The target is the Anabaena calcium binding protein CcbP.

Target sequence: MTRAEKDEEREERIEMRIIVDTYSPEEQAWGWCEYLDDTMDFPFEARCVTEQEESPLEEGETVRVVGMSPTDPTLSQMFVTIEWMDRTLGVPLEQLEPIEASSKTDQAIADWQYWLDR

Starting binder sequence: LKNLKKFLEEVKKEGTEGAALFVKYSEEAAGSLEKFYTEVFQKIMTDPKLEKGIFRYIRYFFRALRALEADKAAQ

In silico complex, binder last:
Amino acid sequence: MTRAEKDEEREERIEMRIIVDTYSPEEQAWGWCEYLDDTMDFPFEARCVTEQEESPLEEGETVRVVGMSPTDPTLSQMFVTIEWMDRTLGVPLEQLEPIEASSKTDQAIADWQYWLDR
Amino acid sequence: LKNLKKFLEEVKKEGTEGAALFVKYSEEAAGSLEKFYTEVFQKIMTDPKLEKGIFRYIRYFFRALRALEADKAAQ
């Protein structure tokens, strides 16, 4: 529940799969990008839960998430590619809440939230 | 370029066209670290034949870069 709560299974997954053989923050961010891309079951539906200046999405809008975006991943922000109004664009993953997504998709997103809350 | 060639032989074992292209681009750019960093990364981002595995090839890129760094330090 709190950001301080440890989850040993998730910690092992981070260290042994997600950031394994990485040395810099940049490399770790790409490791996260690869893990998220490999683990989540695209496409999935999601709802915008927060508005951001660089994104056209409004709170409450439903979008189809179709993949990870290779645009400037950092250890604090990942981008996903969405289909929206017959267009394809990148938006921050943190803007979105999945709707009835697979358990693997939910796990990947929860792993990323856990990392952000560390 | 002992370390780079050793790593690229491992990448070739994937057996895909994308892996073969990654190896080709890495060998072509191995003349300098700066050329390697800019050119191989750019190829991964722009070559449609690498698109499906883009994040995997980015991870390979960092491994290859470290191998090349080790090779250049030994010269």

All structures and outcomes here are computational, predicted rather than measured by experiment.

Trial 1 gives the binder leucine in place of Ile58 and histidine in place of Arg59, and it ranks lower. In the parent sequence, both sit on helix 4. Ile58 rests against target Trp30, while Arg59 forms a salt bridge with target Glu34 and hydrogen bonds to the backbone of target Ile18 and Val20. The variant cannot be placed reliably, plausibly because histidine is too short and too rarely charged to stand in for arginine.

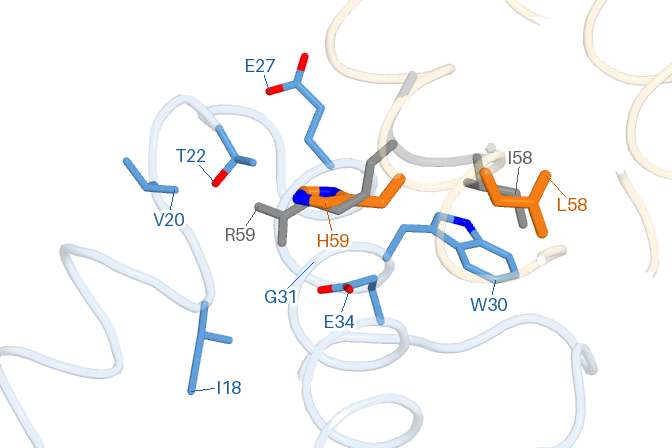
Histidine for Arg59 and leucine for Ile58 near target Ile18, Val20, Trp30 and Glu34, with old side chains gray, new ones orange and target residues blue. Here and below, any dashes link polar atoms that lie close in one sampled model; the text follows the consensus of the predictions, so the two can differ.

Trial 2 puts phenylalanine in place of Tyr25 and lysine in place of Tyr37, and predicted affinity is higher. Position 25, on helix 2, makes no lasting target contact either way. On helix 3, Tyr37 gives up a hydrogen bond to target Glu26, and lysine finds no steady partner. A positive charge may suit this acidic surface, but the contacts don't explain the gain. Both substitutions carry forward.

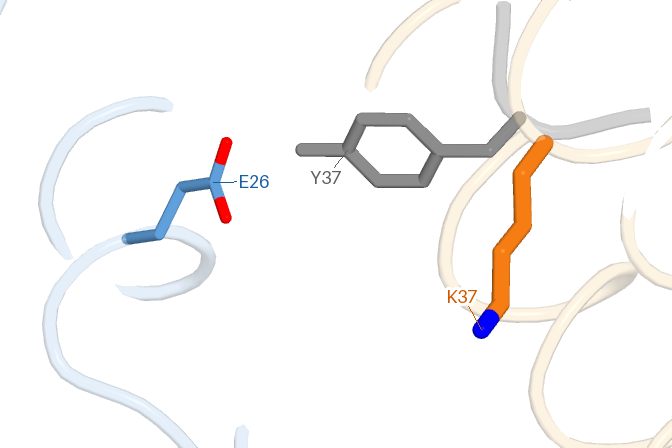
Lysine for Tyr37, with target Glu26.

Trial 3 uses tyrosine in place of Phe25, arginine in place of Ile54 and glutamate in place of Ala70. The modelled interface improves. None of the new residues steadily touches the target, and Ile54's contact with target Pro70 disappears. Elsewhere, binder Arg63 gains a salt bridge with target Asp21, so the benefit may be indirect. This becomes the parent sequence.

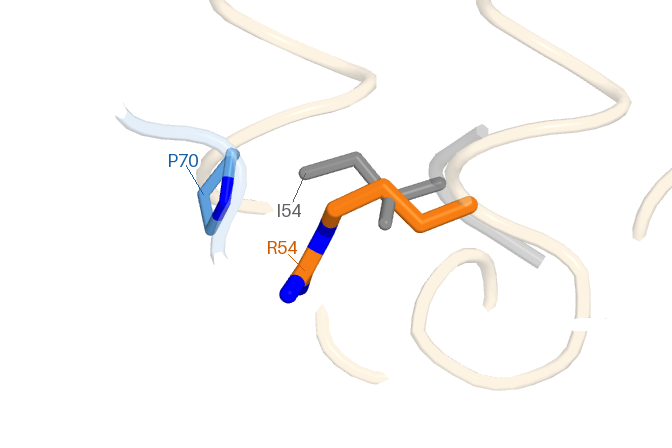
Arginine for Ile54, with target Pro70.

Trial 4, with leucine in place of both Phe41 and Phe55, is strongly disfavored by the calculation. Phe41 on helix 3 leans on target Trp30. Phe55 on helix 4 covers a broad target patch: helical Trp30, Cys33, Glu34 and Asp37, plus Met68, Ser69 and Pro70. No dependable complex emerges, perhaps because leucines cannot cover what the flat rings do.

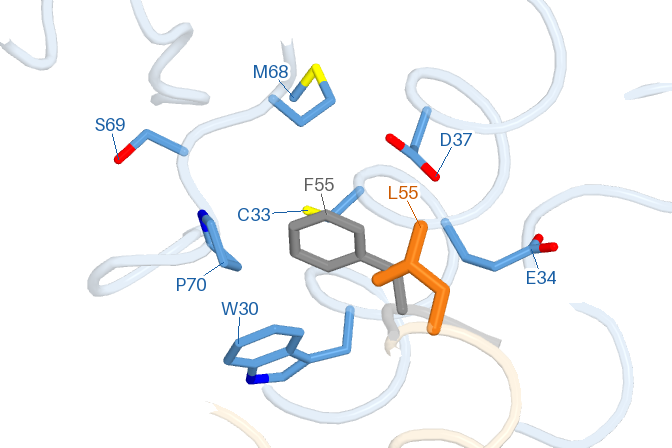
Leucine for Phe55, near target Trp30, Cys33 and Pro70.

Trial 5 introduces arginine in place of Ile58 and tryptophan in place of Arg63, and it ranks far lower. One substitution puts a charge where a hydrophobic side chain meets target Trp30, and the other removes the charge that pairs with target Asp21. Either could be costly, and the variant's position on the target is uncertain.

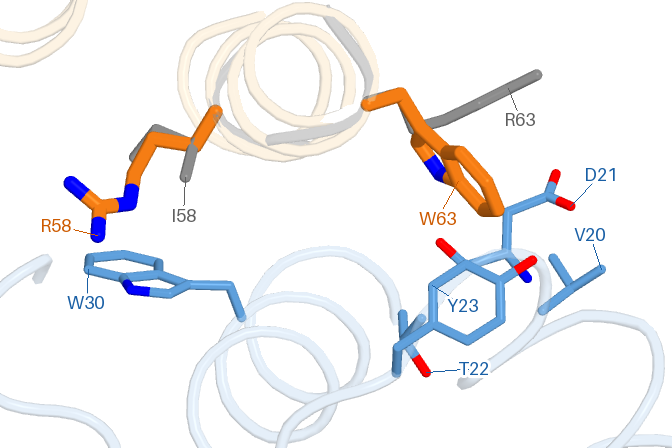
Tryptophan for Arg63 and arginine for Ile58, overlaid on the parent's pose near target Asp21 and Trp30.

Trial 6 has asparagine in place of Ile58, tyrosine in place of Phe62 and lysine in place of Arg63. Predicted affinity is much lower. In the parent sequence, Phe62 on helix 4 lies against target Glu26, Glu27 and Trp30. Asparagine and tyrosine add polarity around that tryptophan, and lysine may pair differently with target Asp21. Without a trustworthy model of the complex, these remain guesses.

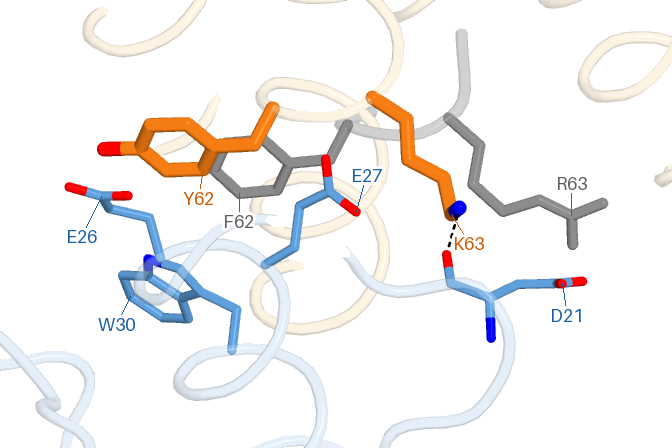
Tyrosine for Phe62 and lysine for Arg63, with target Asp21, Glu26, Glu27 and Trp30.

Trial 7 combines valine in place of Phe55, tyrosine in place of Phe62 and lysine in place of Arg63, and is expected to hurt badly. Ile58 stays this time, yet there is still no clear binding arrangement. Valine probably cannot span the gap from target Trp30 to Pro70, though the other substitutions may share the blame.

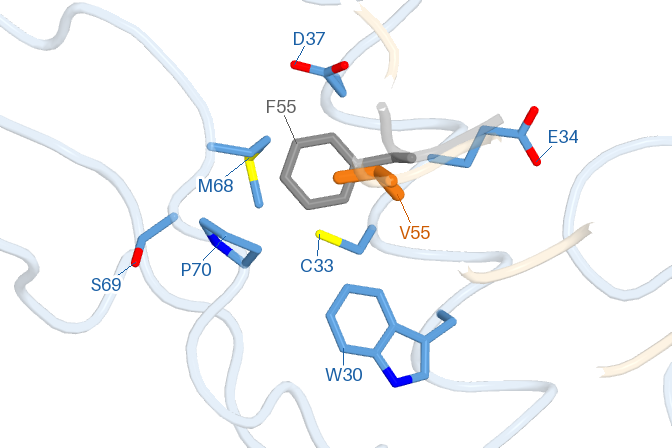
Valine for Phe55, near target Trp30, Met68 and Pro70.

Trial 8 takes alanine in place of Arg59, valine in place of Phe62 and leucine in place of Arg66. The modelled interface deteriorates sharply. The parent's Arg66, further along helix 4, lies against target Tyr23 and pairs with target Glu27. The variant has no reliable placement, which fits the removal of both arginines' salt bridges and the ring between them.

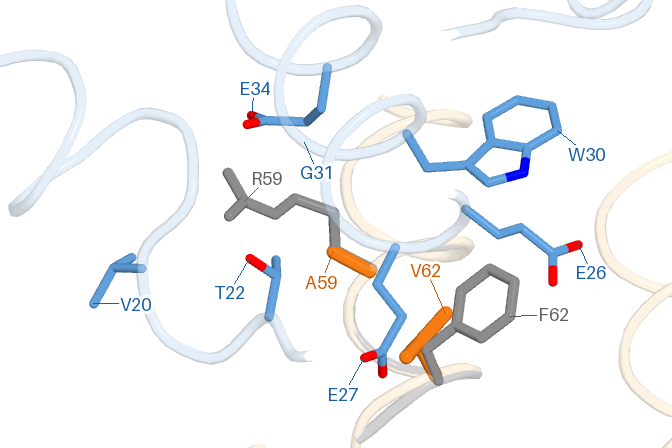
Alanine for Arg59 and valine for Phe62, overlaid on the parent's pose near target Glu27, Trp30 and Glu34.

Trial 9 pairs leucine in place of Phe55 with valine in place of Arg66, and ranks much lower. The calculation finds no convincing complex. Shrinking the side chain near target Pro70 while removing the charge facing target Glu27 likely loosens both ends of helix 4's contact surface.

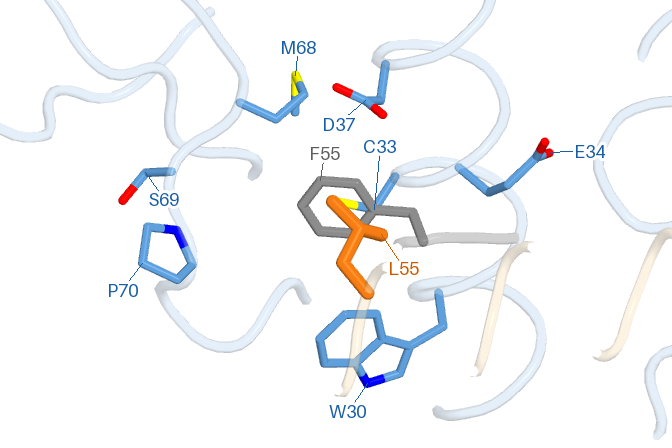
Leucine for Phe55, with target Trp30, Glu34 and Pro70.

Trial 10 brings aspartate in place of Arg56, methionine in place of Ile58 and alanine in place of Arg66. It is heavily disfavored by the calculation. Methionine keeps the contact with target Trp30, but alanine loses target Tyr23 and Glu27. Arg56 only grazes target Glu34, and aspartate has no steady contact. The binder also shifts: its Lys37 reaches target Asp21 and its Phe41 meets target Glu26, while its Met45 leaves target Pro70 and its Phe55 loses target Glu34 and Ser69. Arg66 may help hold the original alignment.

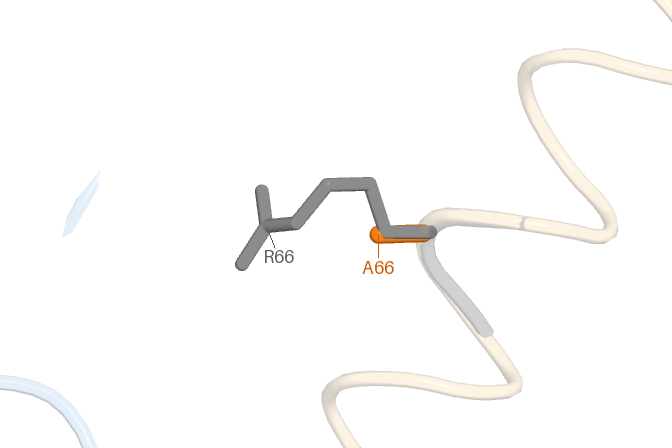
Alanine for Arg66, with the old binder overlaid on the new pose.

With alanine in place of Phe55 and phenylalanine in place of Arg63, trial 11 has far lower predicted affinity. A methyl group can hardly fill the patch beside target Trp30 and Cys33, and phenylalanine cannot form a salt bridge to target Asp21. The variant's own contacts are unresolved.

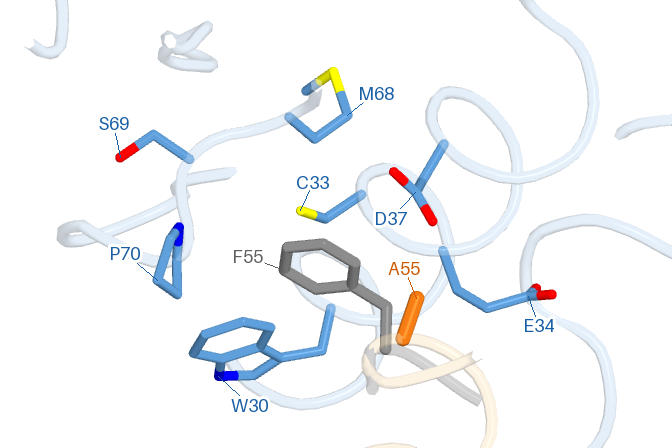
Alanine for Phe55, overlaid on the parent's pose near target Trp30, Cys33 and Pro70.

Trial 12 puts histidine in place of both Phe55 and Arg66, and is expected to hurt greatly. No credible complex results. Histidine is aromatic, but probably too small and polar for the patch around target Trp30, and it is a poor substitute for arginine opposite target Glu27.

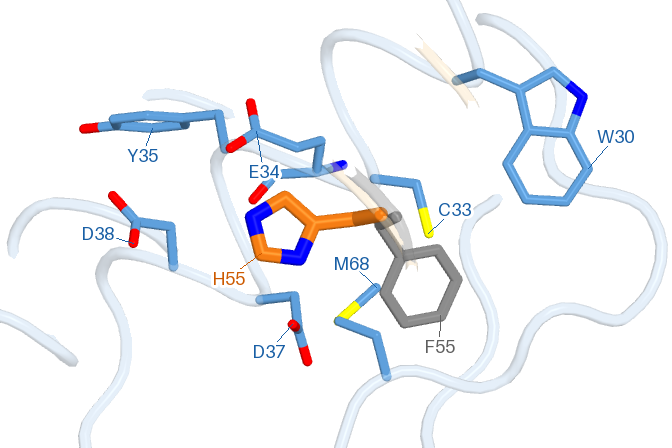
Histidine for Phe55, overlaid on the parent's pose near target Trp30, Glu34 and Asp37.

Trial 13 uses glutamate in place of Lys5 and methionine in place of Phe61, and is favored by the calculation. Neither position, on helices 1 and 4 respectively, holds a target contact before or after. However, binder Lys37 gains a salt bridge to target Glu26, and binder Arg66 gains a hydrogen bond to the backbone of target Asp21. A small adjustment within the binder could be responsible. Both substitutions join the parent sequence.

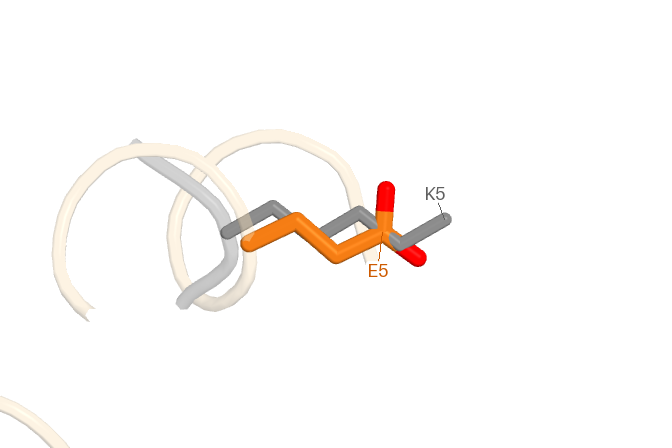
Glutamate for Lys5 on the binder.

Trial 14 has tryptophan in place of Ile58, asparagine in place of Arg59 and histidine in place of Phe62. It ranks far lower, and its placement is uncertain. Tryptophan may crowd target Trp30 while histidine offers it less hydrophobic surface. Asparagine lacks the reach and charge with which Arg59 links target Glu34 to the backbone of target Arg17, Ile18 and Val20.

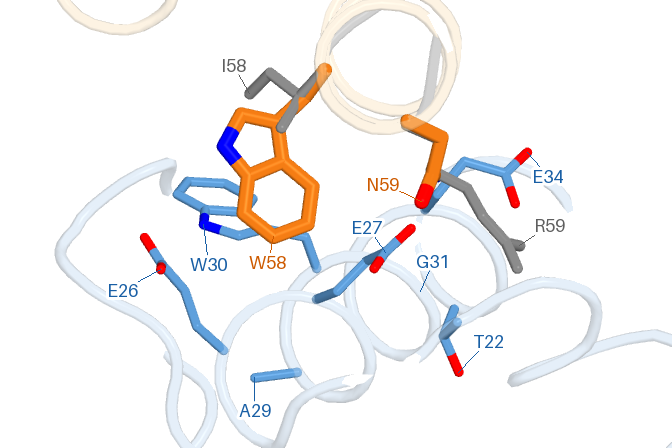
Asparagine for Arg59 and tryptophan for Ile58, overlaid on the parent's pose near target Trp30, Gly31 and Glu34.

Trial 15 introduces methionine in place of Phe41 and leucine in place of Arg66, and the modelled interface deteriorates markedly. Position 41 loses target Trp30, although binder Met45 now touches it. Leucine still lies against target Tyr23 but loses the polar links to target Glu27 and Asp21, suggesting that packing alone is not enough at position 66.

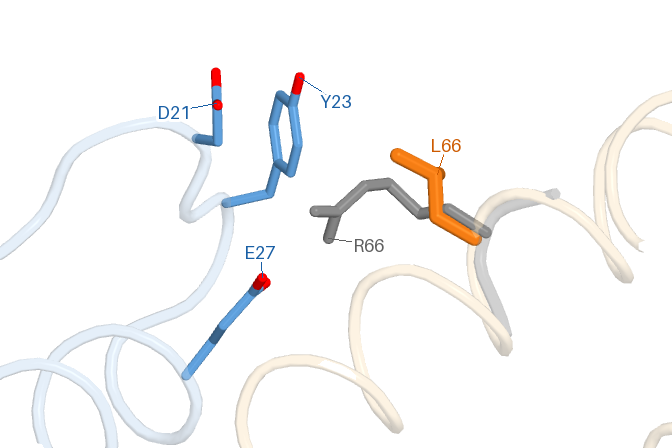
Leucine for Arg66, with target Asp21, Tyr23 and Glu27.

In trial 16, leucine in place of Phe55 and valine in place of Ile58 give lower predicted affinity. Both still touch target Trp30, and leucine keeps most of the old patch but no longer reaches target Met68 or Ser69. The loss is milder than in earlier Leu55 variants, so their accompanying substitutions probably matter, although the parent sequence has also changed.

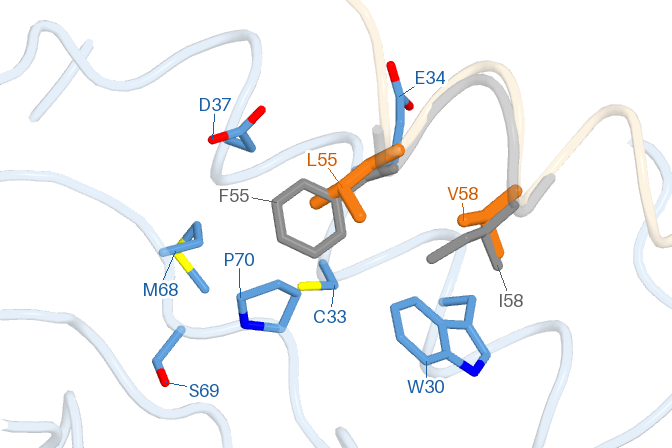
Leucine for Phe55 and valine for Ile58, with target Trp30, Met68 and Ser69.

Trial 17 combines leucine in place of Phe55 with tyrosine in place of Phe62, and is strongly disfavored by the calculation. Unlike trial 16, it yields no dependable complex. That casts suspicion on tyrosine, whose hydroxyl may be awkward to accommodate beside target Glu26 and Glu27.

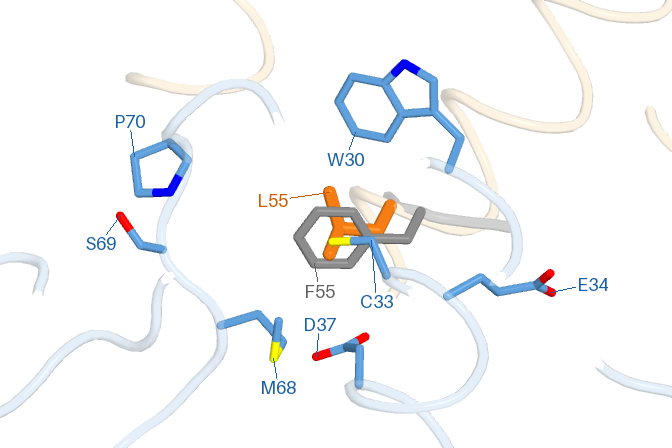
Leucine for Phe55, near target Cys33, Asp37 and Met68.

Trial 18 takes glycine in place of Lys37, phenylalanine in place of Arg59 and tyrosine in place of Phe62. Predicted affinity is much lower. Glycine loses the salt bridge to target Glu26, and tyrosine loses contact with target Glu27. Phe59 lies against target Thr22, Trp30, Gly31 and Glu34, but without arginine's polar bonds. Binder Arg56 takes over the pairing with target Glu34, apparently too little compensation when binder Phe41, Met45 and Phe55 also lose contacts.

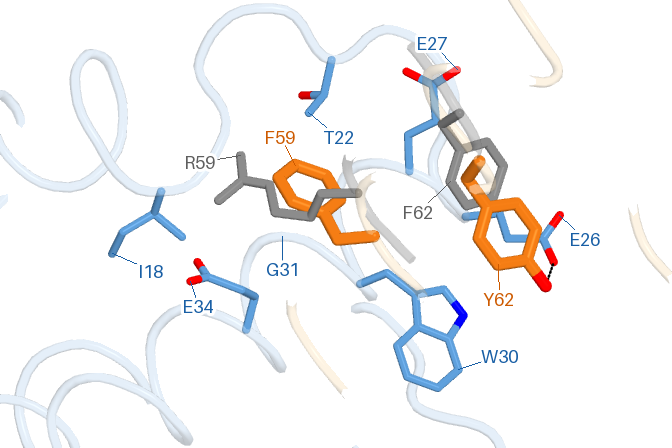
Phenylalanine for Arg59 and tyrosine for Phe62, with target Thr22, Glu27, Trp30 and Glu34.

Trial 19 puts serine in place of both Arg59 and Arg63, and alanine in place of Phe62. It ranks far lower, with no clear binding arrangement. Arg63 only brushes target Asp21 in this parent sequence, so the likelier costs are Arg59's polar network and Phe62's packing against target Trp30.

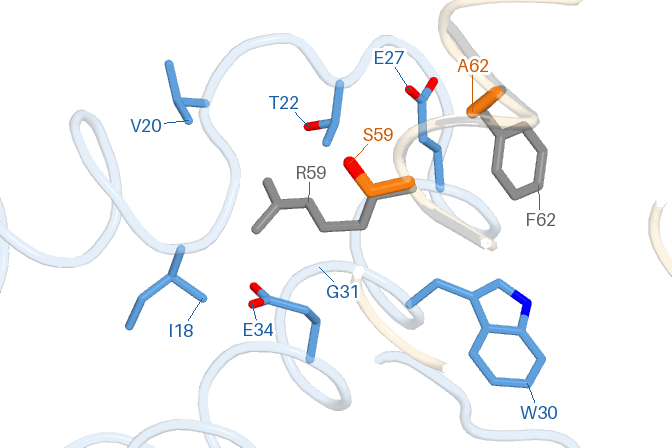
Serine for Arg59 and alanine for Phe62, overlaid on the parent's pose near target Val20, Trp30 and Glu34.

The best design overall comes from trial 13. It ranks far higher than the start and has a confidently predicted interface. It carries Glu5, Lys37, Arg54, Met61 and Glu70, of which only Lys37 steadily contacts the target.

Final binder sequence: LKNLEKFLEEVKKEGTEGAALFVKYSEEAAGSLEKFKTEVFQKIMTDPKLEKGRFRYIRYMFRALRALEEDKAAQ

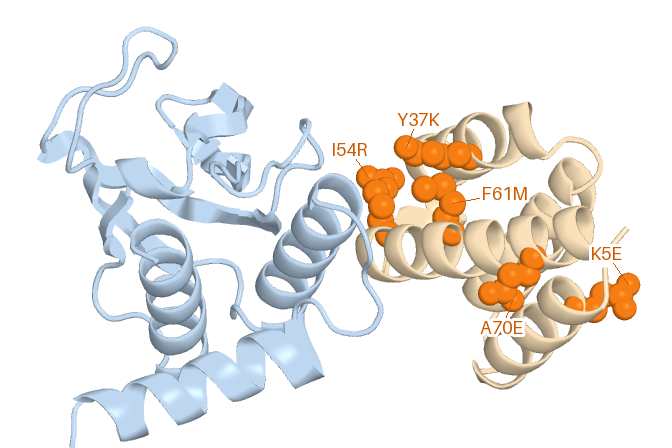
The whole final complex, with the target pale blue, the binder pale orange and side chains that differ from the start as orange spheres.

The predictions favor a binder that surrounds target Trp30 with hydrophobic side chains: phenylalanine at 55 and 62 and isoleucine at 58 on helix 4, supported on helix 3 by Phe41, with Met45 against target Pro70. Around that core they favor long, positive side chains. Binder Arg59 and Arg66 pair with target Glu34 and Glu27 respectively while hydrogen bonding to the target's backbone, and binder Lys37 pairs with target Glu26.

They disfavor shrinking the aromatic rings, adding polar groups around target Trp30, and trading Arg59 or Arg66 for shorter or uncharged residues. Every trial changes several residues, so these individual preferences are inferred. Still, every gain leaves the phenylalanines, Ile58 and both arginines of this core intact and comes from substitutions at the edge of the interface or away from it.